# Nanobody designs against a KTSC domain-containing protein

The target is a KTSC domain-containing protein from Alphaproteobacteria.

Target sequence: MTYVQSSALEQVSYDSDAQTLVATFRDSGRTYVYDDVPMEVYDGLLFADSLGAYFNTHIRDRFLYREI

Starting nanobody, numbered sequentially along the chain: EVQLQASGGGLVQAGGSLRLSCAASGRSFSSHATAWFRQAPGKEREFVTAIGLSGSYTSYTDSVKGRFTISRDNAKNTVYLEMNSLKPEDTAVYYCATFRASSNFRIRYESTYDYWGQGTQVTVSS

Modelled complex:
């Protein structure tokens, strides 16, 4: 599948016990749940200079996800 | 829901040290990023430092870099701020604050933080 240009993140939340990351994208309004995301990966997102760049590099293609 | 108790403030001479604690009630604390803010008399509340969920990621305002160290102990639901080489300019009420989810990812902005402690006074005499 060809990568398409990702939208900027509107909202993200993280549950360390479930290790799930929920992300809503500003342009599409769509929300995705990413499974088995380690705490350290989420911390990297919070402290990144560019949230979108970090997400695309470390999260988007590294974890299973579903749209909700 | 998280309740935060900040403690450890006091009066200290310039060049001295203090250790502040921010103790949280609640088992979800490990899902929260935590920051310290401070407010000097007559000034706006300002960002001091923040720490991520794991304790590996930190951010500091420039005026405290090299002097202050933030850390966390998730087993004790507590965040610490070690303050060394204190200056009279560090005199303020220090507040700890935490958040879990936010549409505003700006860890330095107080609007990001959902839960706030009551604050602890730090006074640095010259």
């Amino acid at each position: 599948m060809t990568y398409v240009q990702s939208s900027a993140l509107e909202q993200v939340s993280y549950d360390s016990d479930a290790q799930t990351l929920v992300a809503t994208f500003r342009d599409s309004g769509r929300t995705y749940v990413y499974d088995d995301v380690p705490m350290e990966v989420y911390d990297g997102l919070l402290f990144a200079d560019s949230l979108g760049a970090y997400f695309n590099t470390h999260i988007r293609d590294r974890f299973l996800y579903r749209e909700i | 829901e998280v309740q935060l108790q900040a403690s450890g403030g006091g009066l200290v001479q310039a060049g001295g040290s203090l250790r502040l604690s921010c103790a949280a009630s609640g088992r979800s604390f490990s899902s929260h990023a935590t920051a310290w803010f401070r407010q000097a008399p007559g000034k706006e509340r300002e960002f001091v430092t923040a720490i991520g969920l794991s304790g590996s990621y930190t951010s500091y305002t420039d005026s405290v870099k090299g002097r202050f160290t933030i850390s966390r102990d998730n087993a004790k639901n507590t965040v610490y701020l070690e303050m060394n080489s204190l200056k009279p300019e560090d005199t303020a009420v220090y507040y700890c604050a935490t958040f879990r989810a936010s549409s505003n990812f700006r860890i330095r902005y107080e609007s990001t933080y959902d839960y706030w402690g009551q604050g602890t006074q730090v006074t640095v005499s010259s």

All structures and binding outcomes described here come from computation, not measurement.

## The target's strand and the neighboring helix

The first design changes Ser103→Thr in the binder's CDR3 and ranks about the same as the starting sequence. Ser103 only grazes the target's Glu10 and Gln11. Threonine extends this light contact to Leu9 and Arg26, but its extra methyl group forms no firm interaction. The starting sequence remains the template, the best design so far and the one on which the next changes are made.

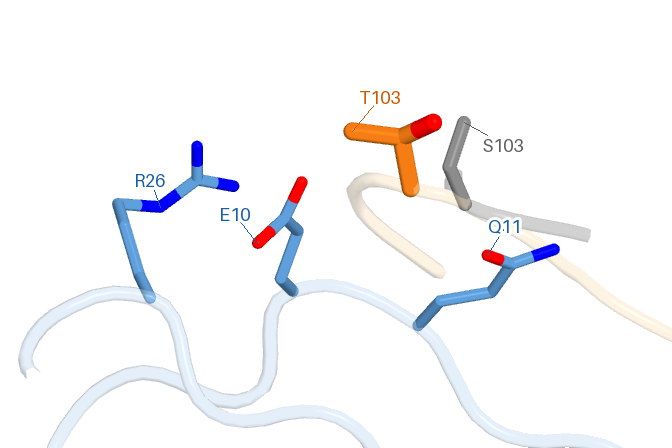
Ser103→Thr near the target's Glu10, Gln11 and Arg26, with the old side chain in gray, the new one in orange and target residues in blue. Here and below, any dashes link polar atoms that lie close in one sampled model; a bond that most other predictions lack is treated as absent in the text.

With Ala33→Val in CDR1 and Asn104→Tyr in CDR3, predicted affinity increases. Ala33 only brushes the target's Leu46, whereas the larger valine rests against Phe47. Asn104 has no consistent contact, but the tyrosine lies against the target's Val12, Leu46 and Leu51, a nonpolar patch well suited to an aromatic ring. Its backbone also hydrogen-bonds to the backbone of Val12 and to Tyr42.

The pose shifts as well. The binder's Ala50, Leu53 and Tyr57 gain contacts with the target's Phe47, Asp43 and Glu40, respectively, while its Ser30 and Ser31 lose their hydrogen bonds to the target's Ser16. Better burial of nonpolar surface plausibly outweighs that loss, although the credit cannot be divided between the changes. Both enter the template.

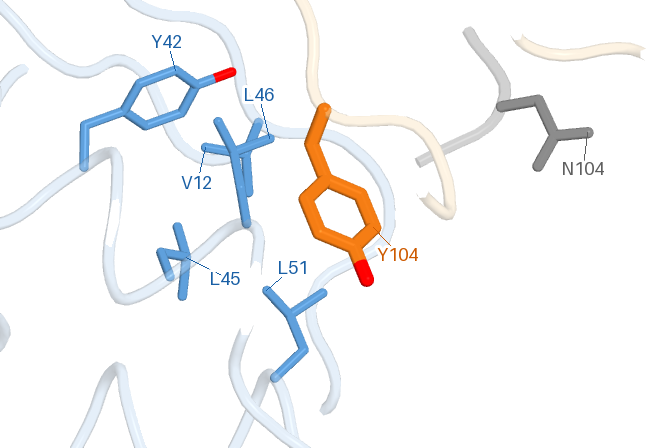
Asn104→Tyr among the target's Val12, Tyr42, Leu45, Leu46 and Leu51, with the old binder laid onto the new pose.

## The rim near Met39 and Glu40

Ser56→Lys, in CDR2, ranks worse than the template. The serine lightly contacts the target's Glu40 and Asp43, and the lysine lies against Glu40 without forming a salt bridge. A positive charge might seem to suit this acidic rim, but here it may not repay the cost of restraining a long, flexible side chain. The serine stays.

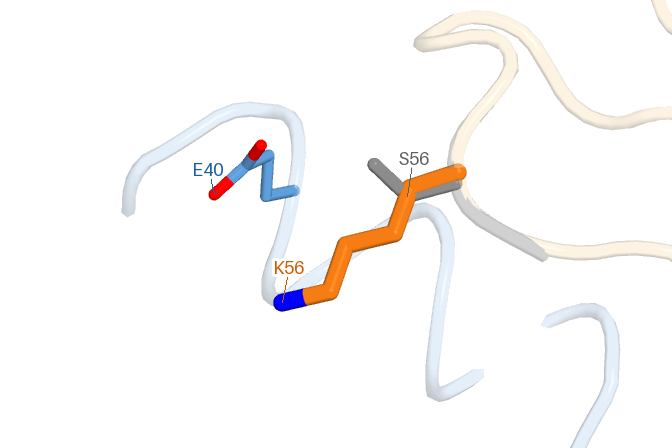
Ser56→Lys beside the target's Glu40.

The CDR1 change Ser30→Thr is predicted to be harmful. Serine and threonine alike make only glancing contact with the target's Met39, so the contacts do not explain the result. The change is dropped.

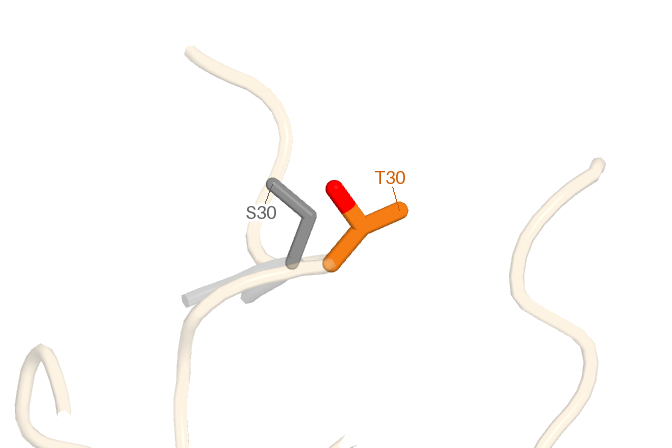
Ser30→Thr, with no target residue close enough to be drawn.

## CDR2 and CDR3 along the helix

Combining Leu53→Trp, Tyr57→Ser and Thr58→Ser in CDR2 gives a design that ranks far worse. In the template, Leu53 fits against the target's Met39 and Asp43, and its backbone hydrogen-bonds to Asp43. Tyr57 covers a stretch of helix comprising Glu40, Asp43, Gly44 and Phe47, while Thr58 only skims Phe47.

The variant has no reliable predicted placement, so its contacts cannot be read. Tryptophan may be too bulky at position 53, and serine cannot cover the surface that a tyrosine ring does. Neither explanation is tested separately, and none of the changes is kept.

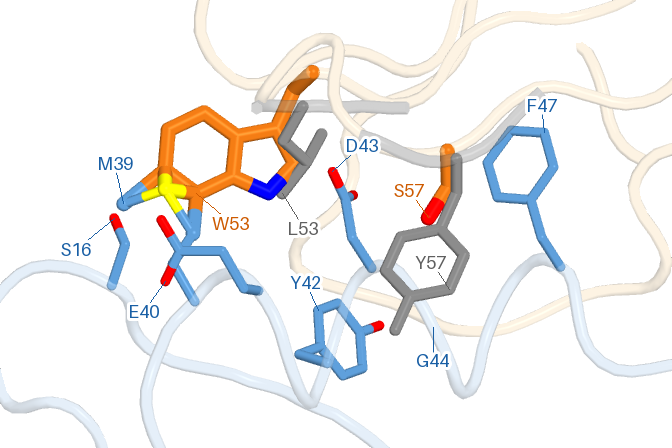
Leu53→Trp and Tyr57→Ser near the target's Met39, Glu40, Tyr42, Asp43, Gly44 and Phe47.

Predicted affinity decreases sharply with Ile51→Pro and Leu53→Arg in CDR2 plus Tyr104→Ser in CDR3. This variant also lacks a dependable pose. Ile51 has little contact with the target's Phe47, but proline could distort the strand leading into CDR2. Arginine puts a long, charged chain where leucine meets the target's Met39, and serine removes the ring that covers Val12, Leu46 and Leu51. Any of these could contribute, and the template is unchanged.

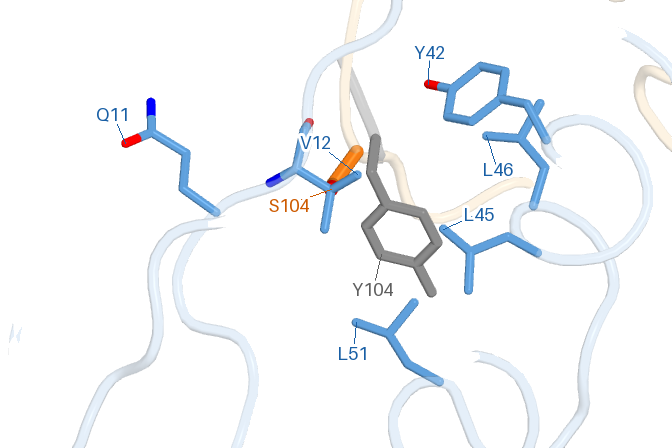
Tyr104→Ser near the target's Val12, Tyr42, Leu46 and Leu51, with the variant laid onto the earlier design's pose.

A design carrying Leu53→Trp, Ser103→Leu and Tyr104→Gly comes out far behind in the prediction. Its position on the target is again uncertain. Ser103 has only slight contact with the target's Val12, Ser13 and Tyr42, so there is little to lose there, whereas Leu53 and Tyr104 supply close nonpolar contacts in CDR2 and CDR3. Disturbing both loops at once is a likely cause, though the individual effects are unknown. The design is discarded.

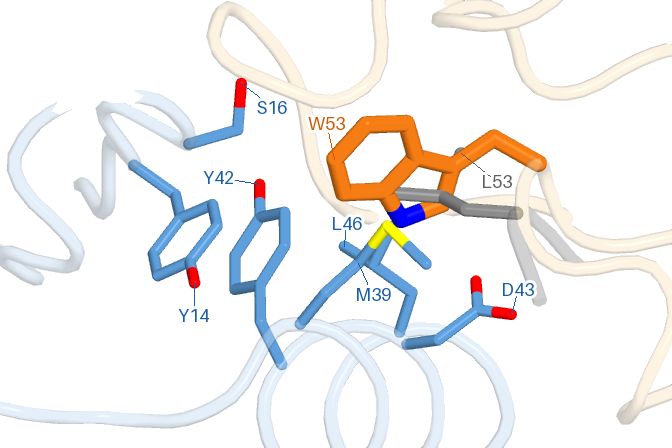
Leu53→Trp among the target's Tyr14, Ser16, Met39, Tyr42, Asp43 and Leu46.

## CDR3 around Leu46

On its own, Phe105→Arg in CDR3 is predicted to be helpful. In the starting pose, Phe105 lies against the target's Val12 and Leu51, but since the shift Tyr104 occupies that patch and Phe105 merely brushes Leu46. Arginine does the same and forms no salt bridge, so the contacts do not account for the gain. A charged residue may suit a position that is now largely outside the interface, or it may complement the target's overall negative charge. Arg105 joins the template.

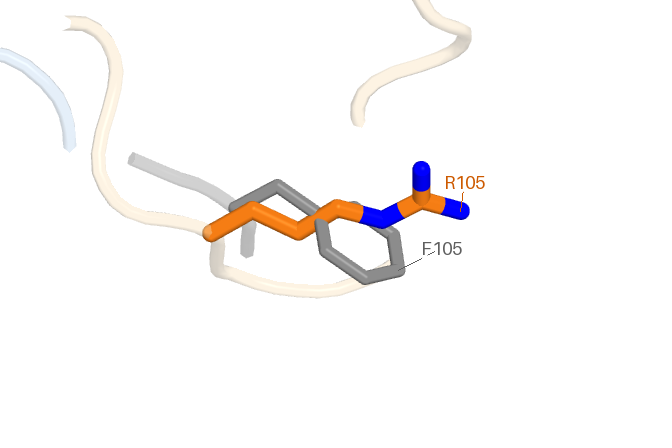
Phe105→Arg, with no target residue near enough to appear.

Tyr104→Gly together with Tyr109→Val, both in CDR3, ranks far worse. Gly104 retains the backbone hydrogen bonds to the target's Val12 and Tyr42 but loses the side-chain packing against Val12, Leu46 and Leu51. Position 109 has no lasting contact with either side chain. Elsewhere, the binder's Ser56 gains a hydrogen bond to the target's Glu40, and Tyr57 loses contact with that residue.

The result suggests that backbone bonds at position 104 are not enough without a side chain to fill the nonpolar patch, although an indirect effect of Val109 cannot be excluded. Both tyrosines are retained.

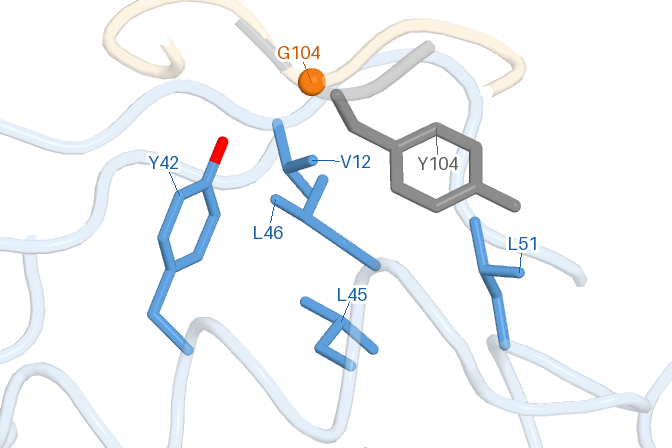
Tyr104→Gly facing the target's Val12, Tyr42, Leu45, Leu46 and Leu51.

## The Asp43–Phe47 surface and adjoining contacts

The pair Tyr57→Phe in CDR2 and Tyr109→Thr in CDR3 is predicted to be harmless, leaving the rank about level. Phenylalanine still covers the target's Asp43, Gly44 and Phe47 and gives up only the contact with Glu40. The ring therefore seems to matter more than its hydroxyl, perhaps because Gly44 has no side chain and lets a flat group approach the helix closely.

Thr109, like the tyrosine, makes no regular contact. This tolerance points further toward Gly104 as the main liability in the preceding design. With no gain, neither change is adopted.

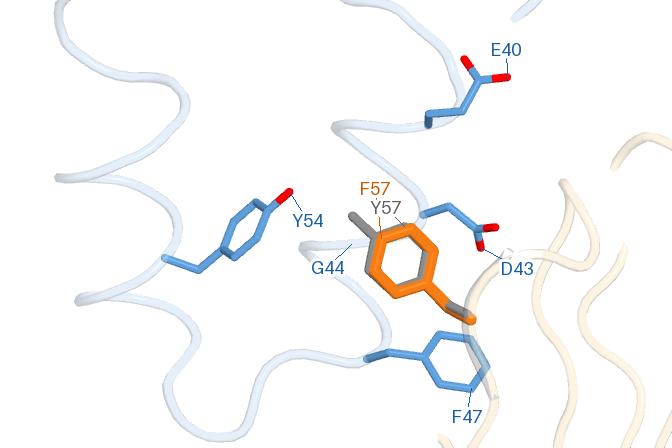
Tyr57→Phe against the target's Glu40, Asp43, Gly44, Phe47 and Tyr54.

Gly52→Tyr, a single change in CDR2, causes a large decrease in predicted affinity. The glycine sits at the edge of contact with the target's Asp43 and Phe47, and with tyrosine the prediction settles on no trustworthy pose. There may be no room for a ring between loop and helix, or the loop may need a backbone shape that glycine permits. Light contact evidently does not guarantee free space, and Gly52 stays.

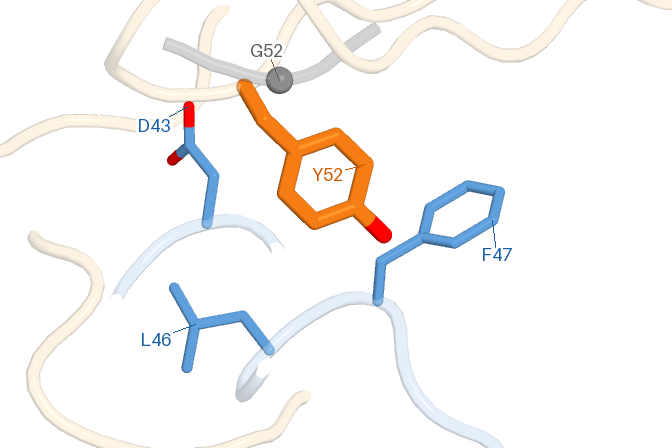
Gly52→Tyr near the target's Asp43, Leu46 and Phe47.

With Ser54→Ala in CDR2 and Ser102→Leu and Tyr104→Val in CDR3, the design comes out behind in the prediction. Ser54 hydrogen-bonds to the target's Asp43 through both side chain and backbone. Alanine keeps only the backbone bond and settles against Met39 and Glu40. Leu102 preserves the serine's backbone pairing with the target's Tyr14. Val104 still pairs with the backbone of Val12 and contacts Val12, Tyr42, Leu45, Leu46 and Leu51, but loses the hydrogen bond to Tyr42.

The binder's Ala101 gains contact with the target's Leu46, and its Ser103 contacts Ser13 and hydrogen-bonds to Tyr42 through the backbone, while Tyr57 loses contact with Glu40. These added contacts do not produce a better rank. The missing hydroxyl at position 54 or the smaller side chain at 104 may be responsible, but neither is isolated. The changes are not carried forward.

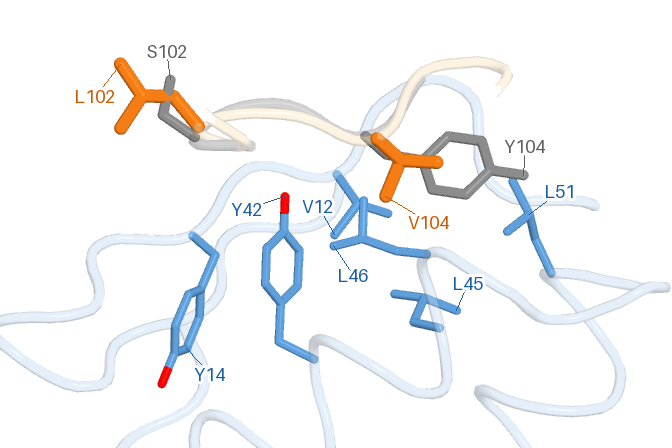
Tyr104→Val and Ser102→Leu beside the target's Val12, Tyr14, Tyr42, Leu45, Leu46 and Leu51.

Thr58→Pro in CDR2 with Arg105→Ser in CDR3 is predicted to be very harmful. Position 58 grazes the target's Phe47 before and after, and position 105 likewise grazes Leu46, so the contacts offer no explanation. Proline lacks a backbone NH and could disrupt the strand that supports Tyr57, while serine may forfeit whatever benefit arginine brings. The template keeps Thr58 and Arg105.

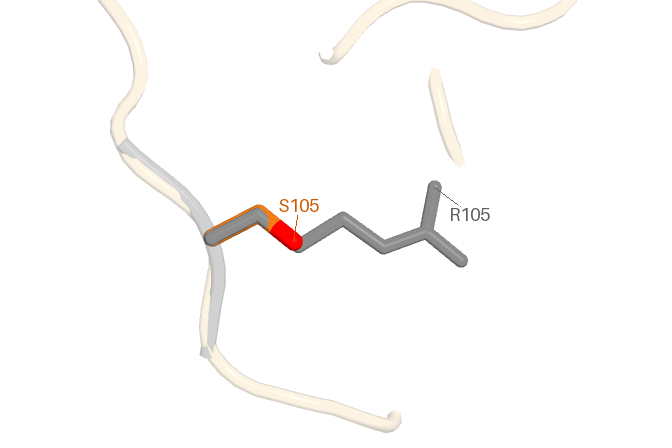
Arg105→Ser, with no target residue within drawing range.

## The acidic pair Glu40 and Asp43

The design with Ser54→Lys in CDR2 and Arg106→Leu in CDR3 ranks far below the template. No convincing pose is predicted for it. Lysine could in principle pair with the target's Asp43, but it is probably too long to reproduce the serine's close hydrogen bond. Arg106 has no persistent target contact, though its loss could affect loop shape or overall charge. The causes cannot be separated, and both changes are rejected.

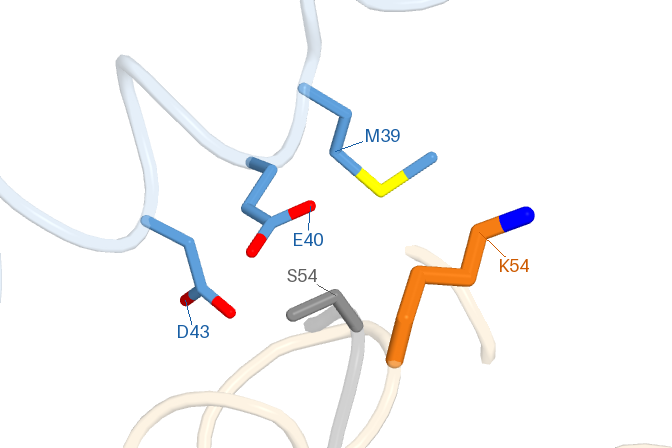
Ser54→Lys near the target's Met39, Glu40 and Asp43, with the variant laid onto the earlier design's pose.

Ser54→Thr in CDR2, with Ser102→Asp and Ser103→Thr in CDR3, comes out ahead in the prediction. Thr54 keeps the serine's side-chain and backbone hydrogen bonds to the target's Asp43, adds a hydrogen bond to Glu40, and fits closely against Met39 and Asp43. A hydroxyl next to a methyl group suits this meeting of acidic and nonpolar surface. Nearby, the binder's Leu53 gains contact with the target's Leu46, and Ser56 gains a hydrogen bond to Glu40.

Asp102 maintains the backbone pairing with the target's Tyr14, and Thr103 remains peripheral, lightly touching Gln11, Val12, Ser13 and Tyr42. The contacts make Thr54 the likeliest contributor, but it is not tested alone. All three changes pass into the template.

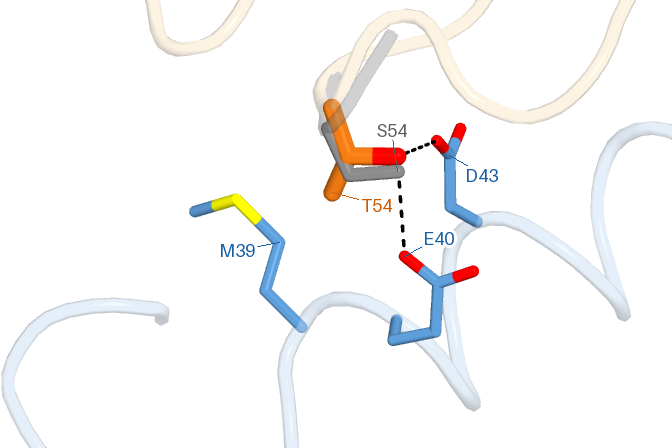
Ser54→Thr beside the target's Met39, Glu40 and Asp43.

Predicted affinity is about unchanged when Ser56→Lys and Thr58→Ser are made together in CDR2. On this template, the lysine both lies against the target's Glu40 and forms a salt bridge with it. However, the hydrogen bond from Ser56 is gone, and the binder's Thr54 and Tyr57 also lose their interactions with Glu40. The salt bridge thus appears to replace existing contacts with little net benefit. Ser58, like threonine, only skims the target's Phe47. The template stands.

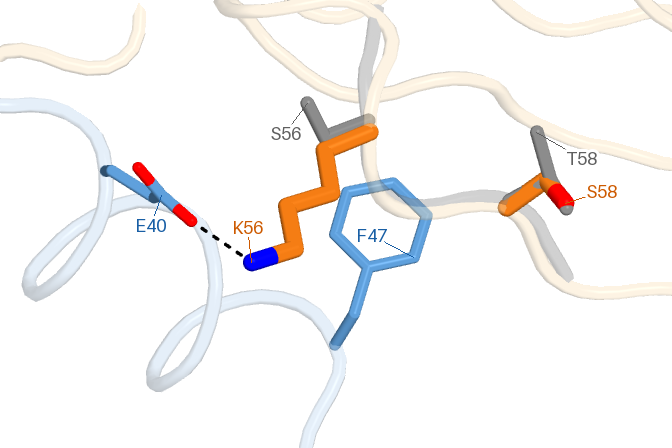
Ser56→Lys and Thr58→Ser near the target's Glu40 and Phe47.

## Around Phe47

Thr58→Ser alone also ranks level with the template. Either residue makes only marginal contact with the target's Phe47, so the methyl group seems dispensable. This suggests that the preceding result does not hide a large benefit from Lys56 offset by a penalty from Ser58. Thr58 is retained.

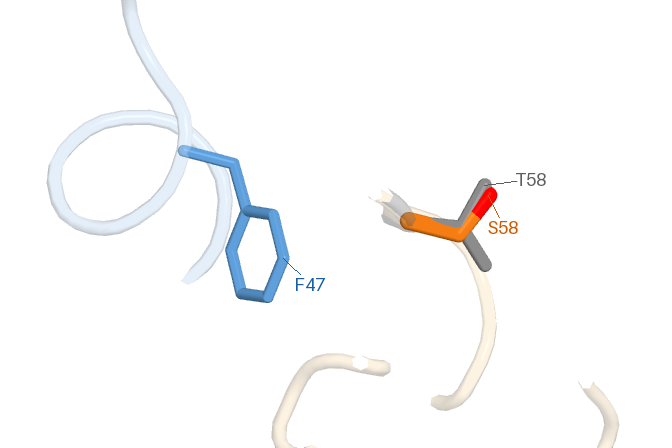
Thr58→Ser next to the target's Phe47.

In CDR3, Ile107→Val is predicted to be harmless but brings no gain. Isoleucine rests against the target's Phe47, and valine keeps that contact while also meeting Leu46. Either branched nonpolar side chain appears adequate for this surface, and the template keeps Ile107.

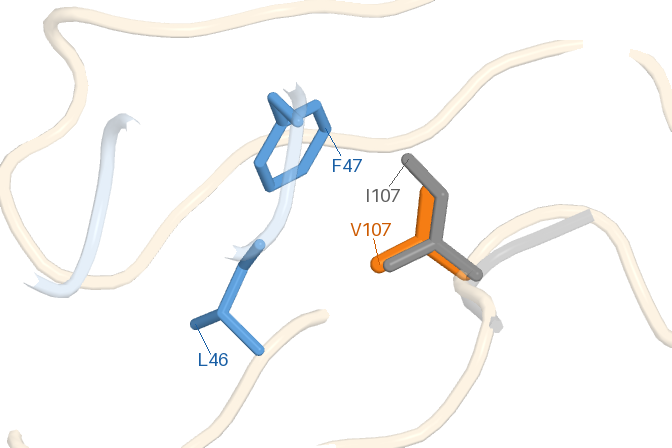
Ile107→Val against the target's Leu46 and Phe47.

## The resulting complex

The best design carries Ala33→Val, Ser54→Thr, Ser102→Asp, Ser103→Thr, Asn104→Tyr and Phe105→Arg. It ranks far better than the starting nanobody, and its interface is predicted with confidence.

Final sequence: EVQLQASGGGLVQAGGSLRLSCAASGRSFSSHVTAWFRQAPGKEREFVTAIGLTGSYTSYTDSVKGRFTISRDNAKNTVYLEMNSLKPEDTAVYYCATFRADTYRRIRYESTYDYWGQGTQVTVSS

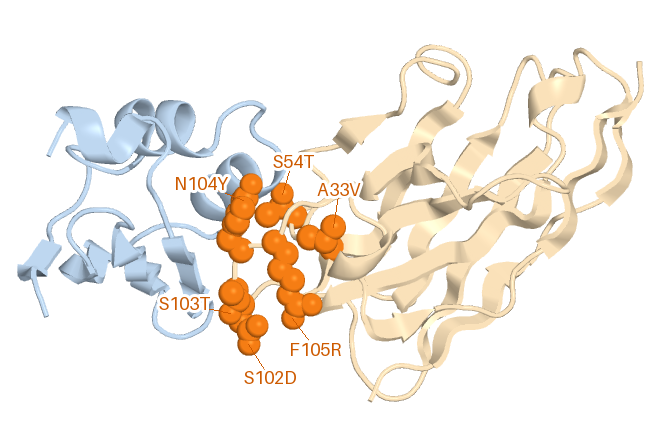
The whole final complex, with the target in pale blue, the binder in pale orange and the side chains that differ from the start as orange spheres.

## What the target wants from a binder

The predictions favor nonpolar cover over the target's helix and the patch beside it. A large side chain at binder position 104, here tyrosine, covers the target's Val12, Leu46 and Leu51. The target's Phe47 is surrounded by the binder's Val33, Ala50, Tyr57, Ser59 and Ile107. Position 57 appears to need a ring, either tyrosine or phenylalanine, while 107 accepts isoleucine or valine. Leucine at 53 fits against the target's Met39, Tyr42, Asp43 and Leu46.

The favored polar contacts are short. Small hydroxyl-bearing residues, Thr54 and Ser56 in the best design, serve the target's acidic Glu40 and Asp43. The backbones of binder residues 53 and 54 hydrogen-bond to Asp43, those of 101 and 104 bond to Tyr42, and those of 102 and 104 pair with the target's strand at Tyr14 and Val12. Arginine is preferred to phenylalanine at 105, for reasons the contacts do not reveal.

The predictions disfavor tyrosine in place of the binder's Gly52 and threonine at 30, and lysine at 56 is neutral at best. On the weaker evidence of combined changes, they also argue against tryptophan or arginine at 53, lysine at 54, serine at 57, proline at 51 or 58, and shrinking the side chain at 104.